A leucine in a loop of the target, a DUF6968 domain-containing protein, offers a binder both a greasy side chain and a stretch of backbone to pair with. Around it lie a strand bearing a histidine and a helical surface that mixes leucines with arginines.

The target sequence is MGQAVRPTTGMTEFVCVRPDGERVAVTVAIGHPYPTSGGDWACPVEITRLHGRILDIHGIDSLQALCLATRLAGTLLRAFVADGGRILDPRTGNDVPLDGYFELAPAAGKRVKARRRRS

The starting design, a 64-residue minibinder, is MKKIKVFSAKTNEEIRKKVEEVLKEEGIIPKYVYIQESPDGEISHIILEDEDGNEYVFIRLAEQ

In silico complex, binder last:
């Protein structure tokens, strides 16, 4: 049922530091959304050396599949940090602020809570 | 953010069983449930959130 992740719609590389100090070069790759034989769309997603290839993420159209795949990737990276890991920019060595990477940071005096989606 | 735990599974049956096991073992009372399911019934992931805001993410790994 899956499609190849490459060529990607987007990709980036991080240096992930596990709680035990092990450094792992991790690629987050989002493939091209594609129409399925089931009448919806799906989007490949991979997070190398952490979760690997995850079953393609479905949406009612190409935009939804892409957005949901990207959202899952962000959630899994947030989970890595919540478990004591660090995610570093390989070019600078600085921590990647995930709360601004996959979503806009809240503006001063404004808070927005997103509802969870059902597929 | 509170706790975010990730669990993996290979099949629909396994992911459903994993959810049941984790709910029982952790004593979780789910407040929100999100299920990502294809039209042919294949679950790709499930996200549970409890009353404390902890998230429990169950992903299905793709075959190589």
């Amino acid at each position: 049922m899956g499609q190849a992740v490459r060529p990607t719609t987007g990709m980036t590389e991080f240096v992930c530091v596990r709680p035990d100090g092990e450094r792992v070069a991790v690629t987050v790759a989002i493939g091209h959304p594609y129409p399925t034989s089931g009448g919806d769309w799906a989007c490949p997603v991979e997070i190398t050396r952490l979760h690997g290839r995850i079953l393609d993420i479905h949406g009612i159209d190409s935009l939804q599949a892409l957005c949901l795949a990207t959202r899952l990737a962000g959630t899994l990276l947030r989970a890595f940090v919540a478990d004591g890991g660090r995610i570093l920019d390989p070019r600078t060595g600085n921590d990647v602020p995930l709360d601004g990477y996959f979503e806009l940071a809240p503006a001063a005096g404004k808070r927005v809570k997103a509802r969870r989606r059902r597929s | 953010m509170k706790k975010i735990k990730v669990f993996s599974a290979k099949t629909n049956e396994e992911i459903r069983k994993k959810v049941e096991e984790v709910l029982k073992e952790e004593g979780i009372i789910p407040k929100y449930v999100y299920i990502q399911e294809s039209p042919d019934g294949e679950i790709s992931h499930i996200i549970l959130e409890d009353e404390d805001g902890n998230e429990y993410v169950f992903i299905r790994l793709a075959e190589q």

That leucine is L55, and the binder's fourth strand pairs with it. The second strand reaches target H58, the third meets I57 and L72, and the first rests against L76, R78, A79 and A82. All structures and binding effects here are computed estimates that await experimental confirmation.

The first mutant is R60Y. Binder R60, on the fourth strand, leans on target L55 and hydrogen-bonds with it backbone to backbone. The model says this swap greatly weakens the interface. No reliable bound arrangement emerges, so a poor fit for the aromatic ring is only a guess.

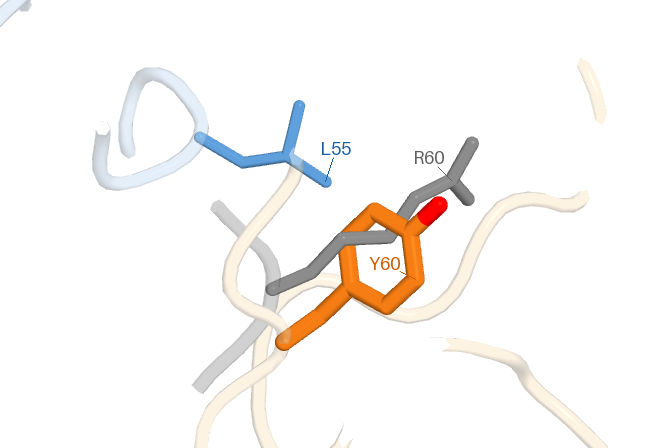
R60Y beside target L55, with the old side chain gray, the new one orange and target residues blue. In every panel, a dashed line is a polar contact in that particular model; the text goes by what most predictions agree on, which may be fewer bonds.

P39H replaces a loop proline that rests on target G38 and D40. The predicted outcome is essentially no change in affinity. Histidine touches D40 and forms a backbone hydrogen bond with it, but leaves G38 as the binder shifts, perhaps an even trade.

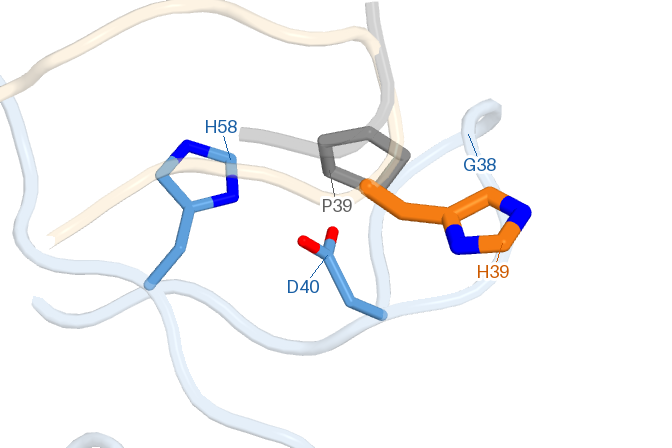
P39H with target G38, D40 and H58.

M1Q changes the binder's first residue, which has no lasting contact with the target. If it is introduced, binding is expected to stay about the same. Glutamine finds no partner either.

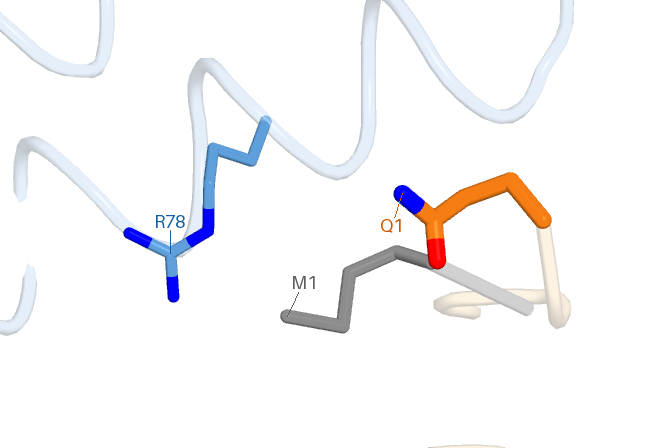
M1Q with target R78.

Q36A shortens a second-strand glutamine that lies against target H58 and hydrogen-bonds to its backbone. For predicted binding, the swap is detrimental. Alanine keeps neither interaction, and binder S44 also slips off target L55. The amide probably helps fasten the binder to the target's strand.

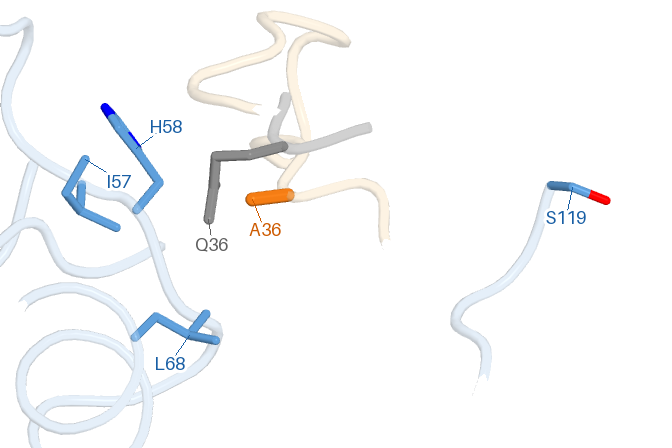
Q36A with target I57, H58 and L68.

S38T adds a methyl group to a loop serine touching target H58. The model says the interface is about as strong as before. Threonine keeps that contact, and although binder S44 loses target L55, the branch seems tolerated.

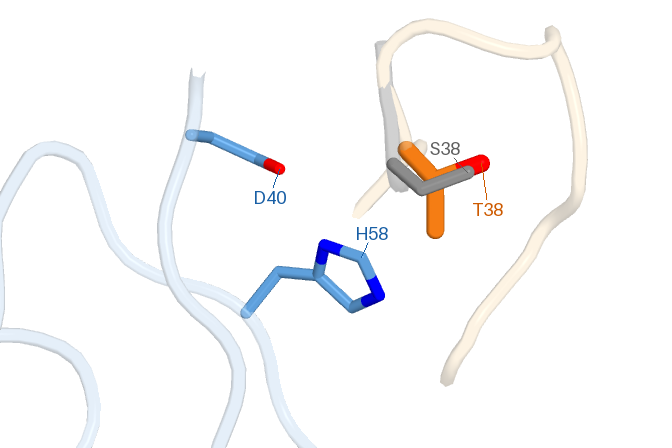
S38T with target D40 and H58.

V22F/Y34I/A62P alters a helix valine with no stable target contact, a second-strand tyrosine against target R117, and a loop alanine that touches R53 and L55 and pairs with the R53 backbone. The predicted outcome is a large loss of affinity, with no dependable placement of the binder. Proline lacks a backbone NH and could disrupt the pairing, but the three swaps cannot be judged separately.

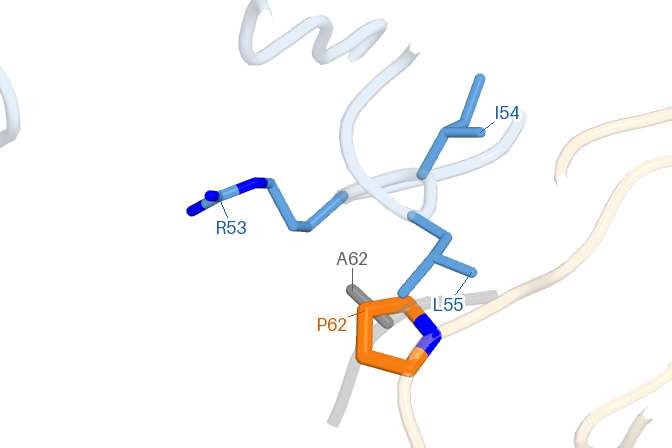
A62P with target R53, I54 and L55.

R60Q returns to the arginine paired with target L55. With glutamine there, binding is predicted to improve, and this mutant replaces the starting design as the running best. The L55 interactions persist, while binder P39 gains target H58 and binder I59 loses L76. These contacts do not clearly explain the gain, though a slim, neutral side chain may suit this spot better than arginine or tyrosine.

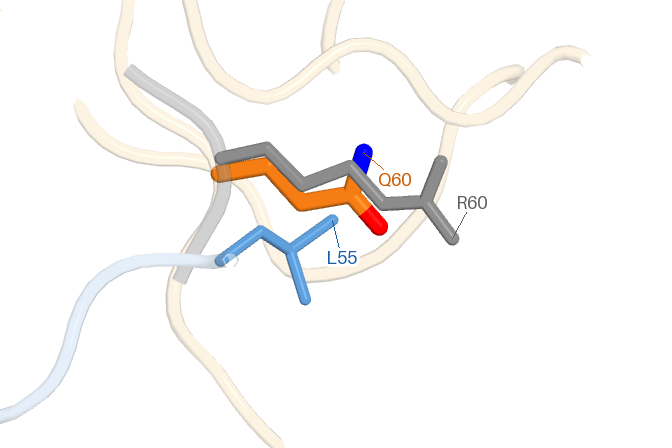
R60Q with target L55.

S44N, made with Q60 in place, enlarges a third-strand serine that sits against target L55. For modelled binding, it is strongly detrimental. Asparagine only grazes L55, D56 and H58, and binder Q36 loses its contact with target I57, although binder L61 gains G52. There may be too little room for an amide.

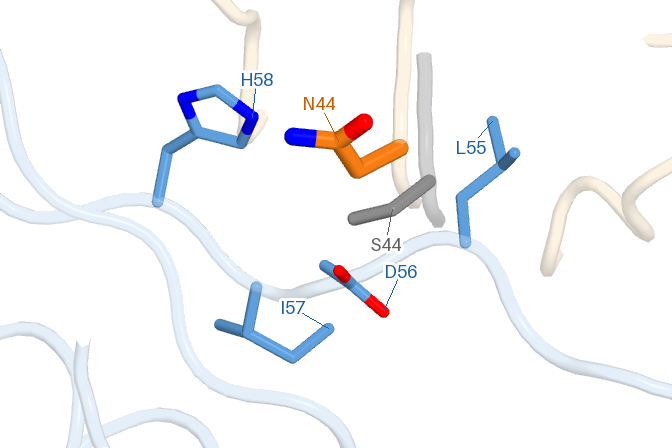
S44N with target L55, D56 and H58.

S8R puts a long, charged side chain on the first strand, where serine has no regular partner. The model says binding holds roughly level, so the swap is not kept. Arginine hydrogen-bonds to target H51 and the L50 backbone, but those bonds may only repay the cost of ordering it and stripping away its water.

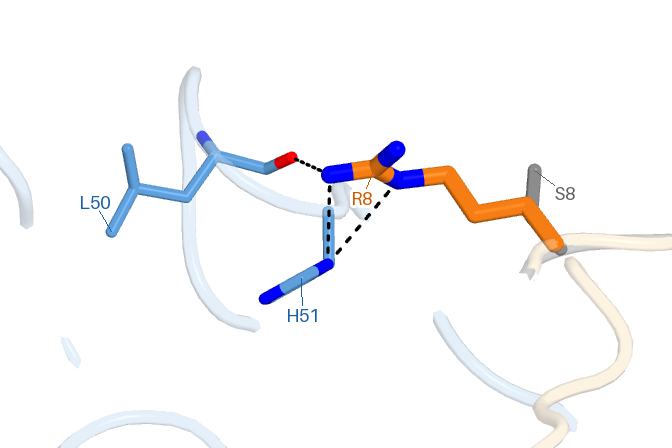
S8R with target L50 and H51.

Y34T removes a second-strand ring that, in the running best, merely brushes target L68. The predicted outcome is about the same affinity. Threonine makes no lasting contact and the binder shifts, which suggests the tyrosine contributes little.

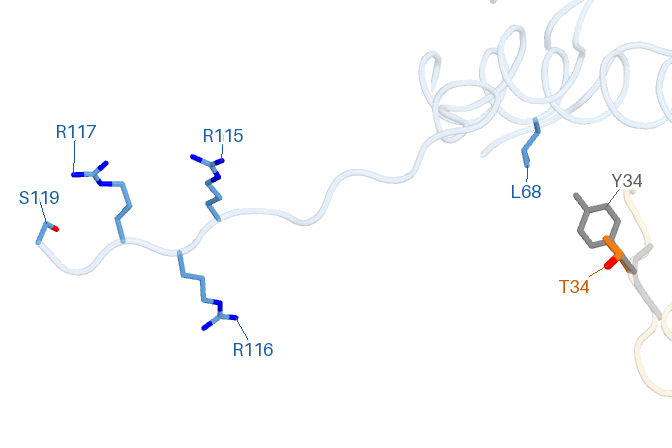
Y34T with target L68, R116 and R117.

I4M/H45M/L61Y changes an isoleucine on target R78, A79 and A82, a histidine on I57 and L72, and a loop leucine that skims H51, R53, I54 and L55. If all three are introduced, binding is expected to weaken sharply. M4 keeps its contacts, and Y61 settles along target H51 to I54, hydrogen-bonding to H51 and the G52 backbone. However, M45 and binder Q36 both lose target I57, P39 leaves H58, and binder E55 loses a salt bridge to R78. Those losses may outweigh the gains, though no single swap can be blamed.

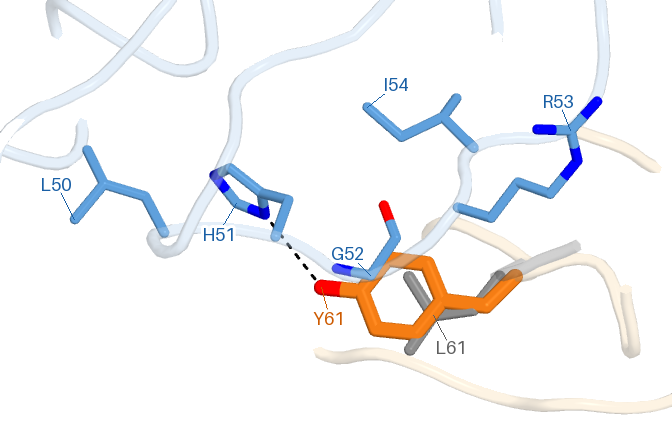
L61Y with target H51, G52, R53 and I54.

S44L tries a hydrophobic side chain in place of the serine against target L55. It is computed to be highly detrimental to binding. Leucine touches L55 and H58, and binder I59 and L61 gain contacts, but I4, Q36 and P39 lose target A82, I57 and H58, respectively. Since asparagine also fares badly, size is a likelier problem than polarity.

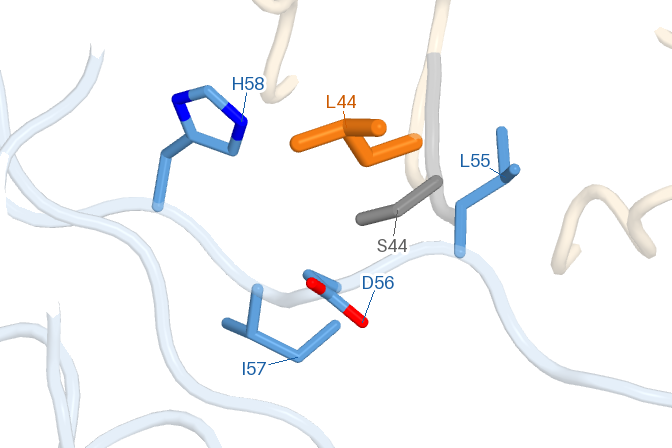
S44L with target L55, I57 and H58.

A62K places a positive charge where alanine touches target R53 and pairs with its backbone. The model says this greatly weakens the interface. Lysine keeps the pairing, reaches I54 and L55, and forms a salt bridge with D56, yet its charge sits close to that of R53. Repulsion is a plausible cause, along with contacts lost by binder I4, P39 and S44.

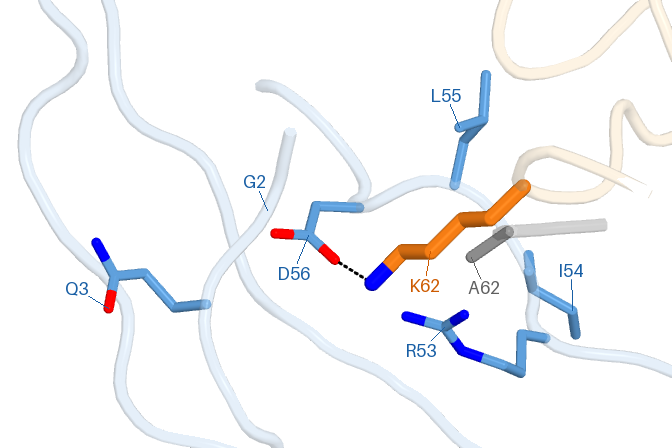
A62K with target R53, I54, L55 and D56.

S8R/Y34E/Q36N changes the unengaged serine, the tyrosine brushing target L68, and the glutamine that touches I57 and H58 and bonds to the H58 backbone. The predicted outcome is a gain of affinity, and all three swaps join the running best. R8 again bonds to target L50 and H51, E34 forms a salt bridge with R71, and N36 preserves the glutamine's interactions with a shorter reach. Binder S44 also gains a hydrogen bond to the L55 backbone. Because S8R alone is neutral, the new charge pair or the shorter amide may matter, but neither is tested by itself.

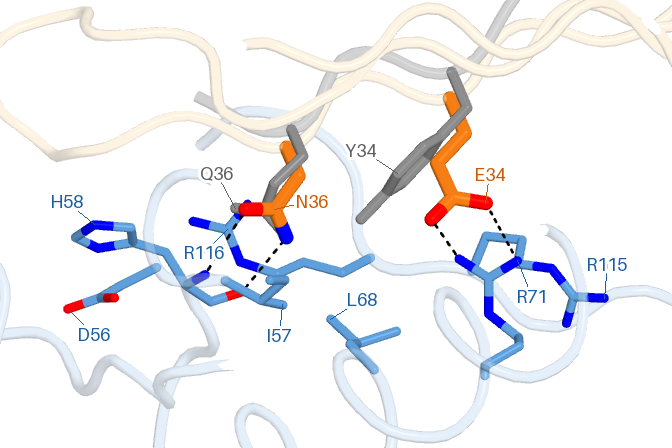
Q36N and Y34E with target I57, H58, L68 and R71.

H45Y exchanges the third-strand histidine on target I57 and L72 for a longer aromatic residue. With this swap, binding is expected to improve, and it too is carried forward. Tyrosine retains both contacts and adds a hydrogen bond to R71, while binder S44 bonds to the D56 backbone and I59 gains L72. A ring tipped with a hydroxyl appears well matched to a hydrophobic patch bordered by arginine.

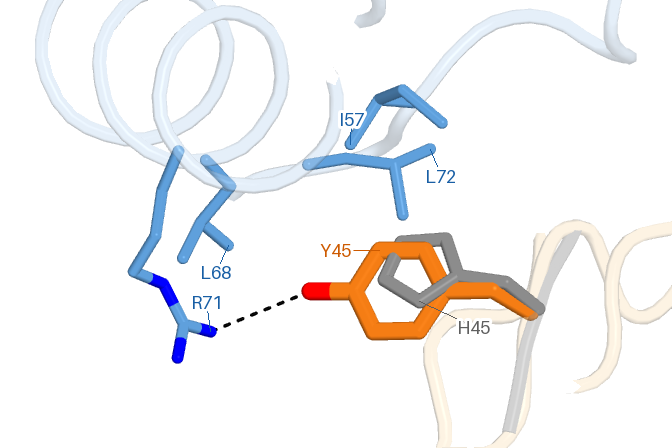
H45Y with target I57, R71 and L72.

R8Q/E55I/A62I replaces the arginine bonded to target L50 and H51, the fourth-strand glutamate paired with R78, and the alanine on R53 and L55. For predicted binding, the combination is neutral, and the running best stands. Q8 keeps the hydrogen bonds, I55 gives up the salt bridge, and I62 adds target I54. Extra packing, also seen at binder V6 and L61, may offset the missing charge pair.

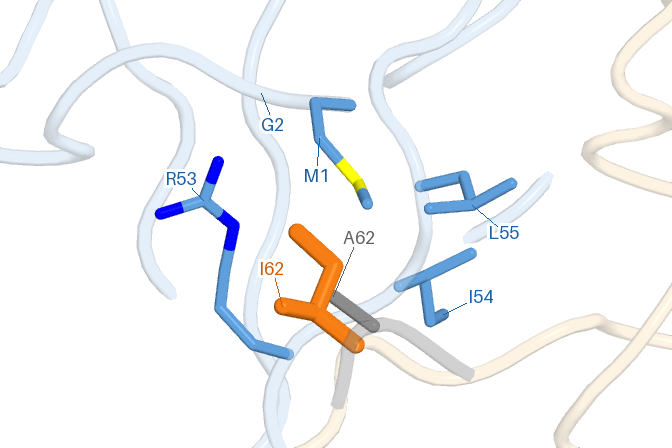
A62I with target R53, I54 and L55.

I4M, now alone, changes the first-strand isoleucine on target R78, A79 and A82. The model says it leaves the interface intact, with no clear gain. Methionine covers the same residues, so this helical surface seems to accept either hydrophobic shape.

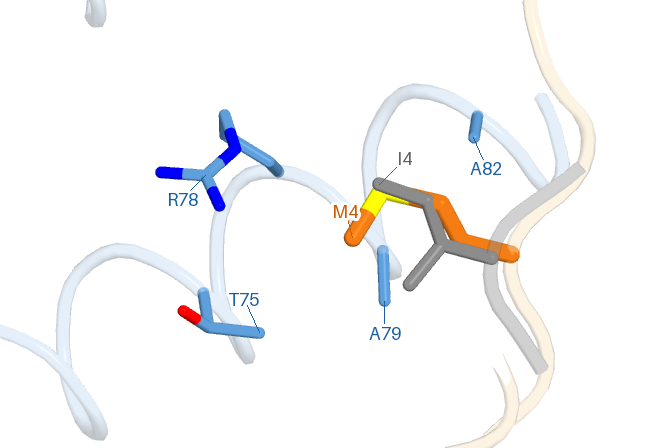
I4M with target R78, A79 and A82.

A62V adds a little bulk to the alanine on target R53 and L55. The predicted outcome is no real change in affinity. Valine keeps those contacts and the backbone pairing, while binder L61 gains target I54 and binder E55 loses R78. This tolerance fits the idea that lysine's trouble here comes from its charge or length.

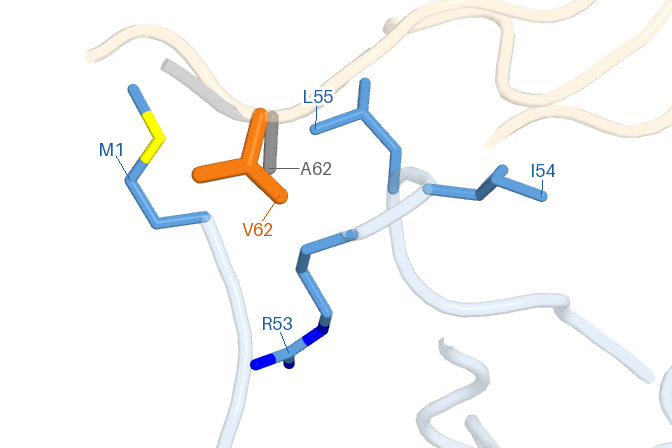
A62V with target R53, I54 and L55.

N36Y puts a ring in place of the amide that touches target I57 and H58 and bonds to the H58 backbone. If it is introduced, binding is predicted to weaken greatly. Tyrosine instead meets L68 and R118 and hydrogen-bonds to R71, while binder Y45 loses its own bond to R71. As with alanine at this position, giving up the hold on H58 is a likely cost.

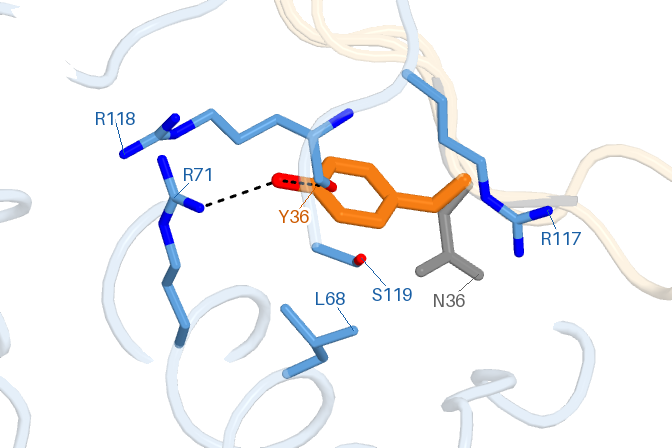
N36Y with target L68, R71 and R118, the old binder laid onto the new pose.

The best design overall carries S8R/Y34E/Q36N/H45Y/R60Q. It is predicted to bind far better than the start, and its interface is modelled with confidence.

Its sequence is MKKIKVFRAKTNEEIRKKVEEVLKEEGIIPKYVEINESPDGEISYIILEDEDGNEYVFIQLAEQ

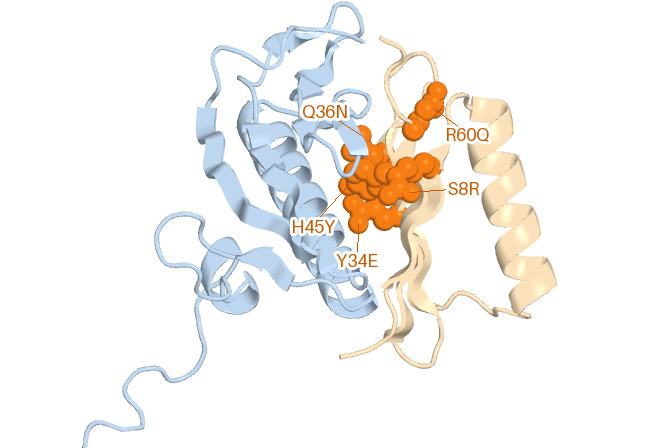
The whole final complex, with the target pale blue, the binder pale orange and side chains that differ from the start as orange spheres.

The predictions favor a binder whose backbone at positions 60 and 62 pairs with target L55 and R53, with glutamine at 60 and a small nonpolar residue such as alanine or valine at 62. They favor an amide at 36 to reach the target's H58 backbone, a compact serine at 44, and tyrosine at 45 to cover I57 and L72 while bonding to R71. Glutamate at 34 complements that same arginine, though its benefit is seen only in combination. Binder I4, V6 and I59 supply hydrophobic contact with the helical surface, while positions 1, 4, 8, 38 and 39 tolerate the single swaps tried. The changes to avoid, on these predictions, are bulk at 44, loss of the amide at 36, tyrosine at 60, and lysine, or possibly proline, at 62.